Substitutions in an antibody Fv directed at an archaeal DUF1805 protein

A loop proline, met by three aliphatic side chains of an antibody Fv, marks the binding site on the target, a DUF1805 domain-containing protein from Archaea. All structures here are model-generated, and the effects on binding are predicted rather than measured.

Target sequence: MLIEQIPLENGCALCLRFEMQKYPLLVIRAEKGFLMCGYLNVSAAETLGDTAAKVKGVQSFEDMLKAPVVEVTKFAEELGIEVGITGREALEKMF

Starting Fv: VH: EVQLVQSGAEVKKPGASVKVSCKASGYTYRAFLMHWVRQAPGQGLEWIGYIIYKSGAATYRRKFQGRVTMTADTSTSTVYMELSSLRSEDTAVYYCARTPLEDHILPIDYWGQGTLVTVSS VL: DVQVTQSPSSLSASVGDRVTITCRSSQSLLDSEGINELSWYLHKPGKAPQLLIYEASNRASGVPDRFSGSGSGTDFTLTISSLQPEDFATYYCQQNWFLTWTFGQGTKVEIK

Predicted structure:
């Protein structure tokens, strides 16, 4: 398991990597929300009231930041987070 | 409906740069990736990278990192790929190709017609 | 990068023959939703590539029934049940699960 912080323009994000069997579980948490990999479920996050965005096909924190957002919760939309921005851009809007 | 129209063939000398355009006509998708793929003579298809149309952010294959730049002009619905420090090995047909961004991974839905770039002394 | 390797590199066949092309990936292409993110393309000189199969087994719109795809994880197969004259071309597998795409080296199907 790897936990590290990364500085972004608007704040510091907390990154989690947990080795599953085939792919890593990757999450990057900002102040007001988080970016998830394909192991997690946006529908569940939305039901819980989370501000969340999802990227796919990622194997590192760098991939997470570069990848296009493909799905968002309603609460992420309220912060101006939308499909077609990068994971980095989504996280920047969560501070 | 949807067409990807690329700029015309180019002849360049080694060390020069080339900028190929790809104009999307007939649609206004909210989010998509534009990929660039090339084929050198006698070679297979080689993926170069993609640009996220809306954000302008790009991801490149490591081989091309530092020589390729992709940009988007949303006012003209045009994506550009610029390859610098050209070598004879860069002689190829260059294709743009589009993938819609949705909650589900989708294949390429449209290809450009290809642009021949010839690099010769 | 994830490598995908095709076999054979070329083959000769006659109209009406059954053709099988294999593709092996260095990593599993089964995505987090249980979908195999492997596509097959047909490419003829002077034309843009044409999508034949996506998600390992789904035929693209307008693709004849003689084309089929199968496989899962790391091993995939394209089958042409009865070759037609228009099928003489180069075929590529391509992984589209990871951010950096990878094409196989191609399989040239030539007339015997």
């Amino acid at each position: 398991m790897l936990i590290e912080q990364i500085p972004l323009e608007n704040g510091c994000a907390l990154c989690l990597r947990f080795e599953m069997q085939k792919y890593p579980l990757l999450v990057i948490r900002a102040e007001k929300g988080f970016l998830m990999c394909g192991y997690l479920n946006v529908s569940a996050a939305e039901t819980l009231g989370d501000t969340a965005a999802k990227v796919k096909g990622v194997q590192s924190f760098e991939d997470m930041l570069k990848a296009p957002v493909v799905e968002v919760t309603k609460f992420a939309e309220e912060l101006g987070i939308e499909v077609g921005i990068t994971g980095r851009e989504a996280l920047e809007k969560m501070f | 409906e949807v067409q990807l129209v690329q700029s015309g063939a180019e002849v360049k000398k080694p060390g020069a740069s080339v900028k190929v355009s790809c104009k999307a006509s007939g649609y206004t998708y909210r989010a998509f990736l534009m990929h660039w793929v090339r084929q050198a003579p006698g070679q297979g298809l080689e993926w170069i990278g993609y640009i996220i149309y809306k954000s302008g952010a790009a991801t490149y294959r490591r081989k091309f990192q530092g020589r390729v730049t992709m940009t988007a002009d949303t006012s003209t619905s045009t994506v550009y790929m610029e390859l610098s420090s050209l070598r004879s090995e860069d002689t190829a047909v260059y294709y743009c190709a589009r993938t819609p961004l949705e909650d589900h991974i989708l294949p390429i839905d449209y290809w450009g017609q290809g642009t021949l770039v010839t690099v010769s002394s | 990068d994830v490598q995908v390797t095709q076999s054979p590199s070329s083959l000769s066949a006659s109209v009406g023959d059954r053709v099988t092309i294999t593709c092996r990936s260095s990593q599993s292409l089964l995505d987090s939703e249980g979908i195999n993110e492997l596509s097959w393309y047909l490419h003829k000189p002077g034309k843009a590539p044409q999508l034949l199969i996506y998600e390992a087994s789904n035929r693209a719109s307008g693709v004849p029934d003689r084309f089929s795809g199968s496989g899962s994880g790391t091993d995939f197969t394209l089958t042409i049940s009865s070759l037609q004259p228009e099928d003489f071309a180069t075929y590529y597998c391509q992984q589209n699960w990871f951010l950096t795409w990878t094409f196989g080296q191609g399989t040239k199907v030539e007339i015997k």

Binder residues are labelled HC (heavy chain) or LC (light chain), and numbered residues without a label belong to the target. Numbering is sequential along each chain. Each design is made from, and compared with, the best sequence so far, called the parent sequence.

The first design carries HC Y50V in CDR-H2, where the tyrosine only grazes Lys66, Ala67 and the loop proline, Pro68. In this variant, the predicted interaction with the target is preserved. The valine makes no lasting contact, and HC Asp103 and HC Ile105 lose their contacts with Lys56. The aromatic ring appears dispensable, but the substitution brings no gain and is not kept.

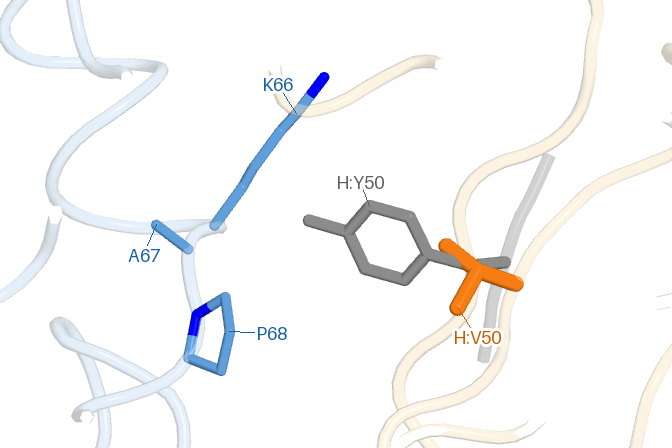
HC Y50V near Lys66, Ala67 and Pro68, with the old side chain in gray, the new one in orange and target residues in blue. In every panel, a dashed line is a polar contact in that particular model; the text goes by what most predictions agree on, which may be fewer bonds.

HC K54R and HC S55K are made together in CDR-H2. The original lysine forms a salt bridge with Glu82 and lies against Gly84, while the serine brushes Gly84, Ile85, Thr86 and Glu89. By the model's reckoning, this variant is a weaker binder than the parent sequence. Neither new side chain settles on the target, and other heavy-chain contacts with Gly84 and Lys56 disappear. The lost salt bridge may contribute, although this design cannot separate the two substitutions.

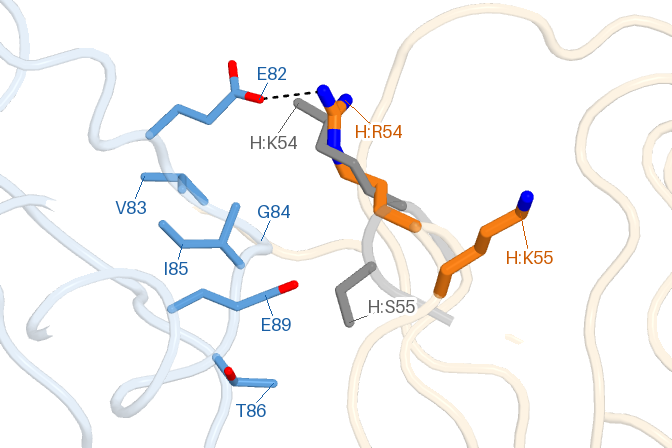
HC K54R and HC S55K beside Glu82, Gly84, Ile85 and Glu89.

HC S55A removes the hydroxyl from the same serine, at the edge of the Gly84 loop. It is expected to leave binding as is. Alanine rests against Ile85, which suggests that the hydroxyl is unnecessary, and the parent sequence is unchanged.

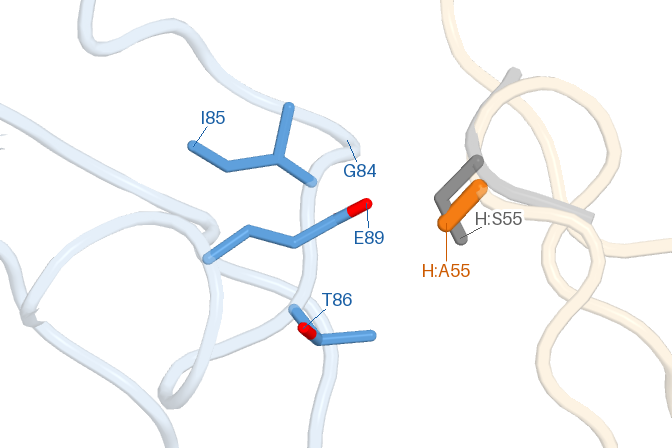
HC S55A with Gly84, Ile85, Thr86 and Glu89.

HC Y50E places an acid where the tyrosine skims Lys66 through Pro68. For this substitution, the model expects binding to fall. Glutamate finds no stable partner, not even Lys66, and HC Ile105 leaves Lys56. Because valine is tolerated here, the likely cost is an unpaired charge near the interface rather than the missing ring.

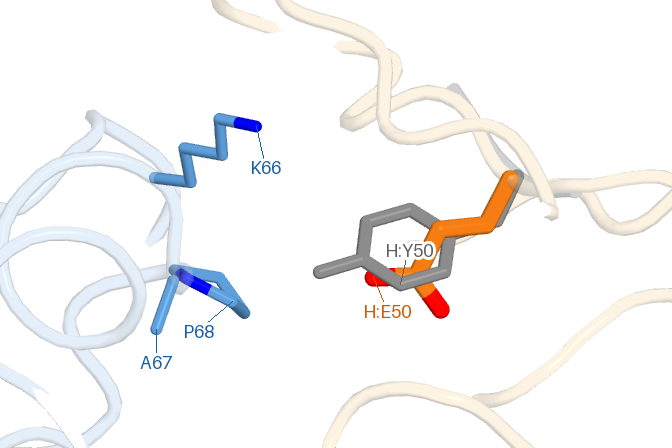
HC Y50E near Lys66, Ala67 and Pro68.

HC L33F enlarges a CDR-H1 leucine that sits against Pro68. In predicted binding, the advantage goes to the parent sequence by a wide margin. The variant cannot be placed on the target reliably, so its contacts offer no explanation. One possibility is that a rigid ring fits poorly among the side chains surrounding the proline.

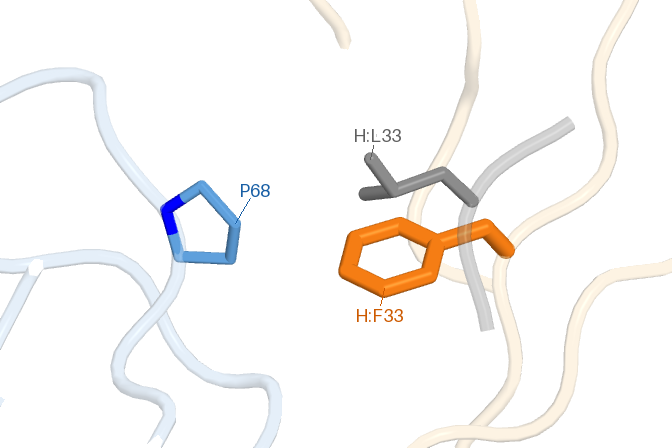
HC L33F next to Pro68.

HC L33W changes the same leucine and is paired with LC F98H in CDR-L3, where the phenylalanine contacts Tyr23 and Gln59. With these substitutions, the modelled association seems to deteriorate. Tryptophan still reaches Pro68, while histidine trades the phenylalanine's packing for a hydrogen bond to Asp63. Contacts with Gly84, Lys56 and Tyr23 are lost elsewhere, and LC Glu33 pairs with Lys54 but nears the like-charged Glu71. Either extra bulk at the proline or reduced packing on Tyr23 could be responsible.

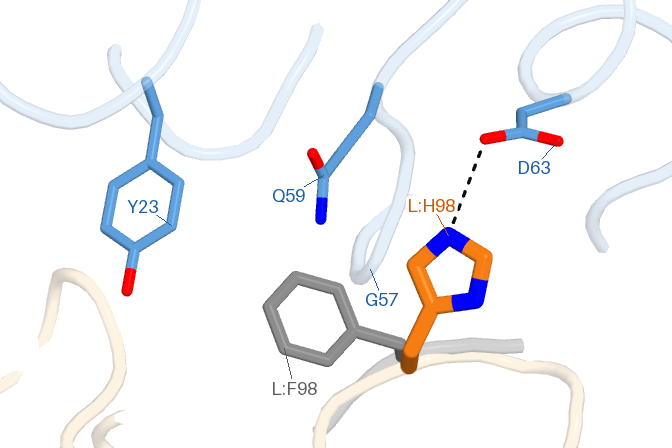
LC F98H with Tyr23, Gly57, Gln59 and Asp63.

HC I52Q puts an amide in place of a CDR-H2 isoleucine that touches Pro68 and Gly84. In this variant, the computed interaction is about as strong as before. Glutamine stays against Pro68 and hydrogen-bonds to the Lys66 backbone. LC Glu33 gains a salt bridge with Lys54, while CDR-H3 loses contacts with Lys56. The gains and losses plausibly cancel, and isoleucine is retained.

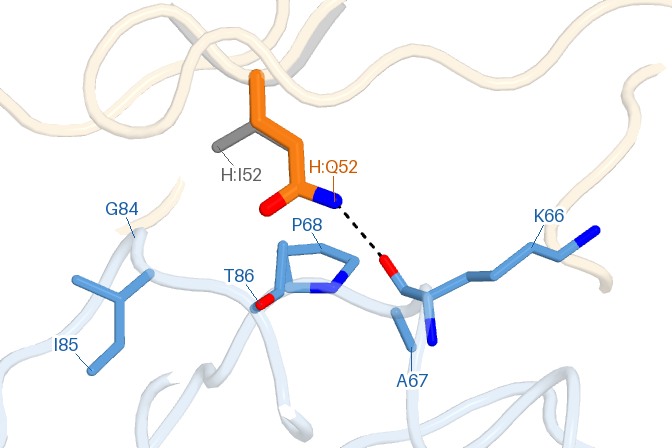
HC I52Q among Lys66, Pro68 and Gly84.

HC L101Y alters the CDR-H3 leucine that also meets Pro68. The model rates this variant a weaker binder than the parent sequence. Tyrosine lies instead against Val83 and Gly84 and hydrogen-bonds to the Gly84 backbone. HC Ile52 loses Gly84, HC Asp103 loses Lys56, and HC Ile105 shifts from Lys56 to Val70. The new contacts apparently do not repay leaving the proline and disturbing these neighbours.

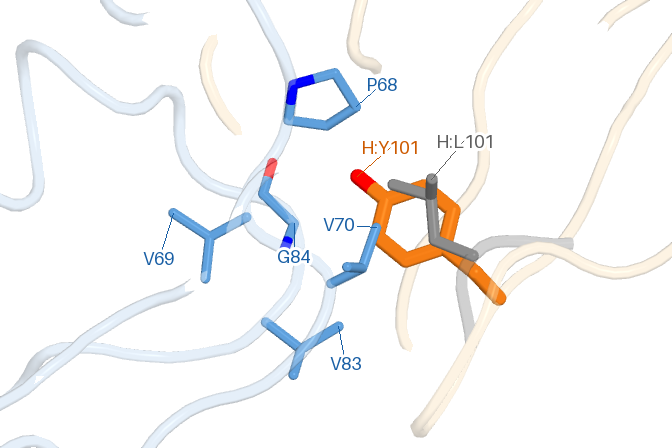
HC L101Y with Pro68, Val70, Val83 and Gly84.

LC S32Q lengthens a CDR-L1 serine that hydrogen-bonds to the Gly38 backbone. It is expected to improve binding greatly. In place of that bond, glutamine packs against Tyr23, Gly38 and Tyr39. The longer side chain probably fills space between these loop residues that serine cannot reach, while remaining polar enough for the exposed backbone. This design becomes the parent sequence.

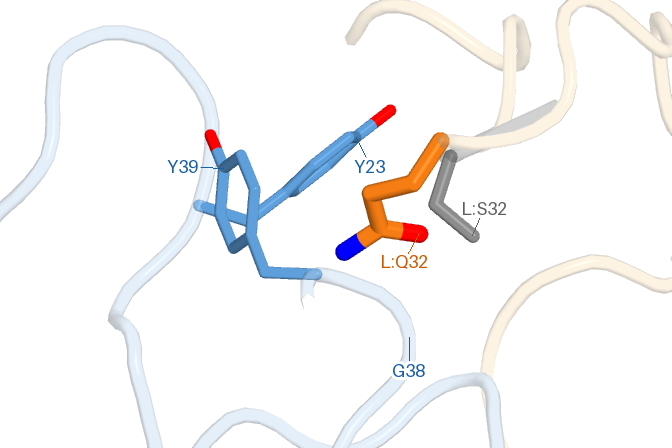
LC S32Q beside Tyr23, Gly38 and Tyr39.

HC K54L replaces the lysine paired with Glu82, and the accompanying HC H104G removes a CDR-H3 histidine that has no persistent target contact. For this pair, the model expects binding to rise. Leucine lies against Gly84, glycine lightly touches Val70, and HC Ile105 leaves Lys56. Nonpolar packing may serve better than an exposed salt bridge, or glycine may let CDR-H3 relax, but neither effect is isolated. Both substitutions are carried forward.

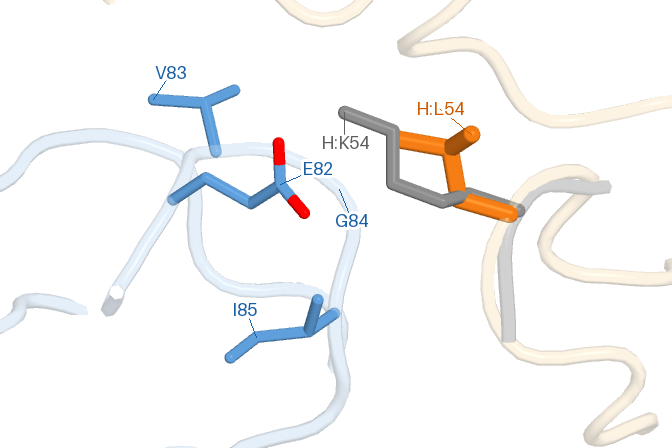
HC K54L with Glu82, Val83, Gly84 and Ile85.

HC A31D is combined with LC L30F. The CDR-H1 alanine contacts Val83, and the CDR-L1 leucine hydrogen-bonds to Tyr23 through its backbone. Predicted binding strongly favors the parent sequence. Phenylalanine keeps the backbone bond, but aspartate only skims Val83 and Gly84, and HC Leu54 loses Gly84. A carboxylate is costly to desolvate beside a valine, which makes it a plausible cause, although this design alone cannot establish that.

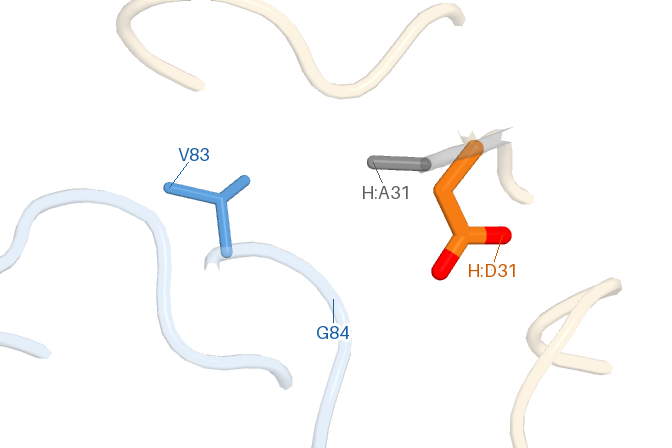
HC A31D near Val83 and Gly84.

HC L101H exchanges the CDR-H3 leucine on Pro68 for a polar ring. With this substitution, the modelled association appears to weaken. Histidine gives up the proline and makes only glancing contact with Val83. As tyrosine also leaves Pro68, the position seems to need the shape and nonpolar surface of leucine.

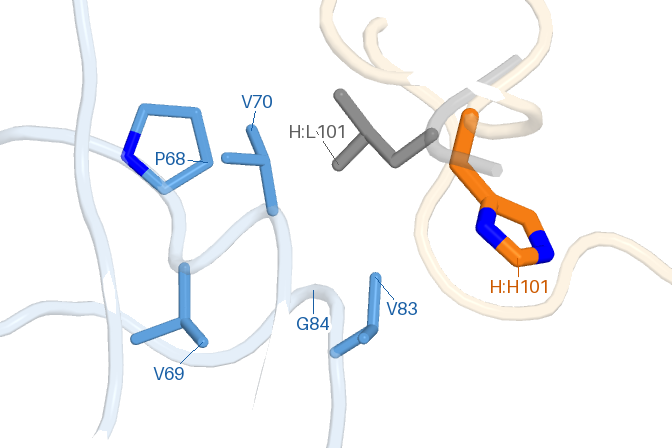
HC L101H with Pro68, Val70 and Val83.

HC S55K is now made alone, at the serine bordering Gly84, Ile85, Thr86 and Glu89. In this variant, the predicted interaction is weakened. Lysine lies along Ile85 and Glu89 without forming a salt bridge, and HC Leu54 comes away from Gly84. Given that alanine is tolerated, a long, charged side chain probably disturbs the seating of CDR-H2.

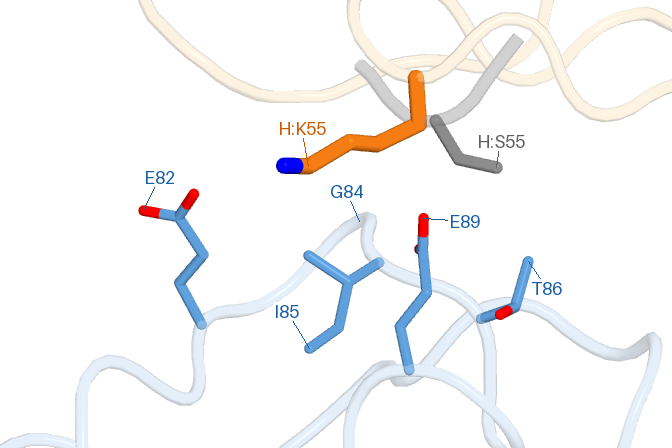
HC S55K beside Gly84, Ile85 and Glu89.

LC W97I replaces a CDR-L3 tryptophan that hydrogen-bonds to Tyr23 and packs against Tyr23, Lys56 and Gly57. By the model's estimate, the variant is a stronger binder than the parent sequence. Isoleucine itself scarcely reaches Tyr23 and Gly57, LC Ser28 loses its bond to Tyr23, and LC Leu99 leaves Asp63. However, LC Gln32 gains hydrogen bonds to the backbones of Pro24 and Gly38, and HC Asp103 forms a main-chain hydrogen bond with Val70. Removing the bulky indole may allow neighbouring loops to seat more closely. The substitution joins the parent sequence.

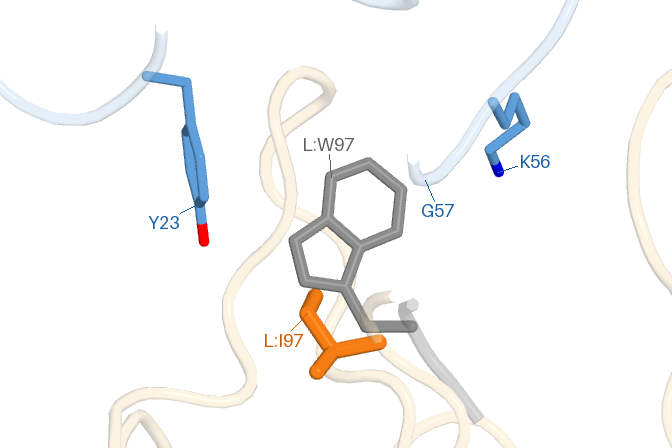
LC W97I with Tyr23, Lys56 and Gly57.

LC F98Y and LC L99Y change adjacent CDR-L3 residues, the first contacting Tyr23 and Gln59 and the second Ala67 and Pro68. Together they are expected to weaken binding. Both tyrosines keep those contacts. LC Tyr98 adds a hydrogen bond to Tyr23, and LC Tyr99 reaches Lys56 and Gly57, bonding to the Lys56 backbone, while HC Ile105 loses Val70. The contacts do not readily explain the decline, though burying two hydroxyls may cost more than their bonds return.

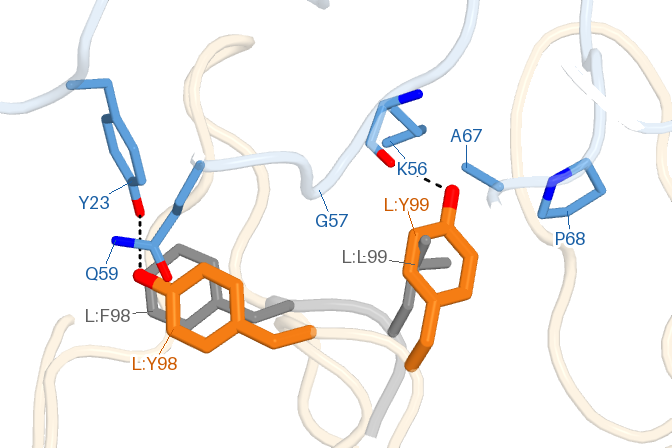
LC F98Y and LC L99Y among Tyr23, Lys56, Gln59, Ala67 and Pro68.

HC A31G removes the methyl group that touches Val83. Here the model expects binding to hold. Glycine only brushes Val83 and Gly84, but HC Arg30 gains a salt bridge with Glu82, HC Ile52 reaches Gly84 and LC Gln32 meets Cys37. These additions may offset the lost packing, and alanine is retained.

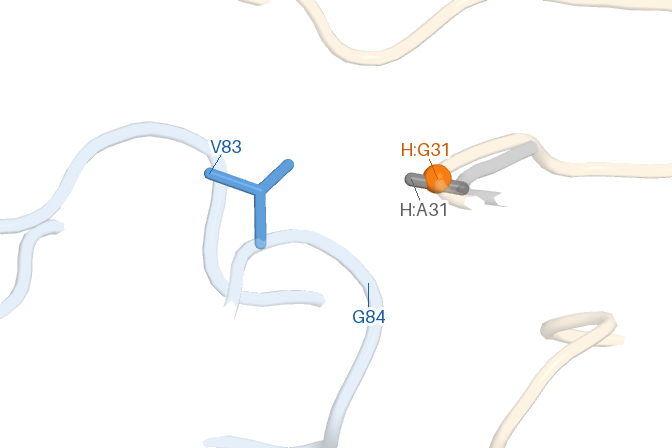
HC A31G near Val83 and Gly84.

LC L30F is made on its own, at the leucine whose backbone bonds to Tyr23. In predicted binding, the variant ties with the parent sequence, and it is not kept. The bond persists, as is reasonable for a main-chain contact. This points to HC A31D as the harmful member of the earlier pair, although the parent sequence has since acquired LC W97I.

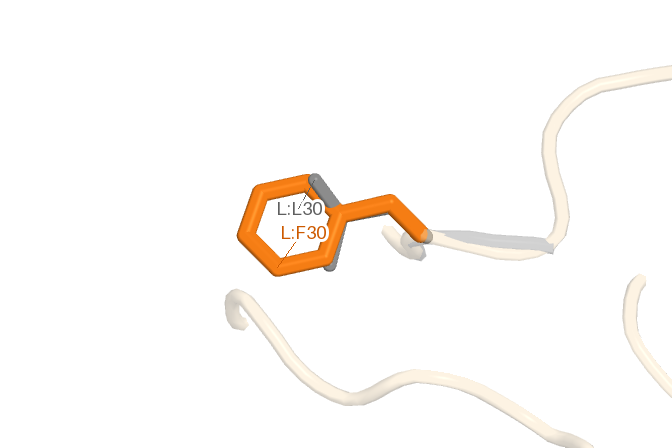
LC L30F, with no target residue near enough to be drawn.

The best design overall carries HC K54L, HC H104G, LC S32Q and LC W97I. It is predicted to bind far better than the starting Fv, and its interface is modelled with confidence.

Final Fv: VH: EVQLVQSGAEVKKPGASVKVSCKASGYTYRAFLMHWVRQAPGQGLEWIGYIIYLSGAATYRRKFQGRVTMTADTSTSTVYMELSSLRSEDTAVYYCARTPLEDGILPIDYWGQGTLVTVSS VL: DVQVTQSPSSLSASVGDRVTITCRSSQSLLDQEGINELSWYLHKPGKAPQLLIYEASNRASGVPDRFSGSGSGTDFTLTISSLQPEDFATYYCQQNIFLTWTFGQGTKVEIK

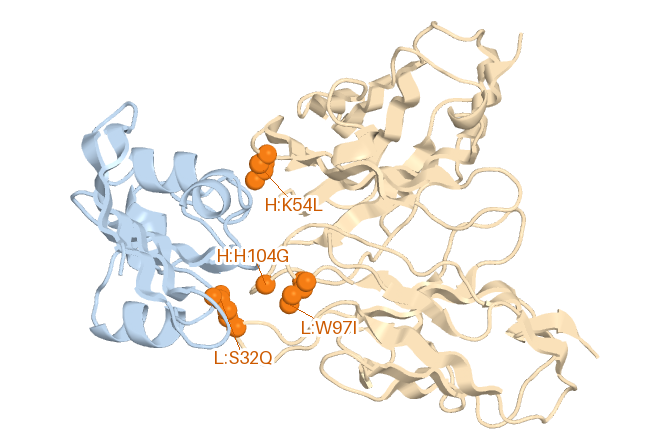
The final complex, with the target in pale blue, the binder in pale orange and the side chains that differ from the start as orange spheres.

The predictions favor aliphatic packing around Pro68, supplied by HC Leu33, HC Ile52, HC Leu101 and LC Leu99, with glutamine tolerated at HC 52. Along the Val83 to Ile85 loop, they favor small, uncharged residues at HC 31 and HC 55, and leucine at HC 54 in combination with glycine at HC 104. In the light chain, the clearest gain comes from glutamine at LC 32, which reaches Tyr23, Gly38 and Tyr39, and isoleucine is preferred to tryptophan at LC 97. LC Phe98 covers Tyr23 and Gln59, while LC Asp31, LC Glu33 and LC Glu37 pair with Lys56, although these acids are not tested by substitution.

The predictions disfavor rings at HC 33 and HC 101, lysine at HC 55, paired tyrosines at LC 98 and LC 99, and acids at HC 50 and probably HC 31. On this surface, they tend to reward side chains that let neighbouring loops sit well over those that simply add contacts of their own.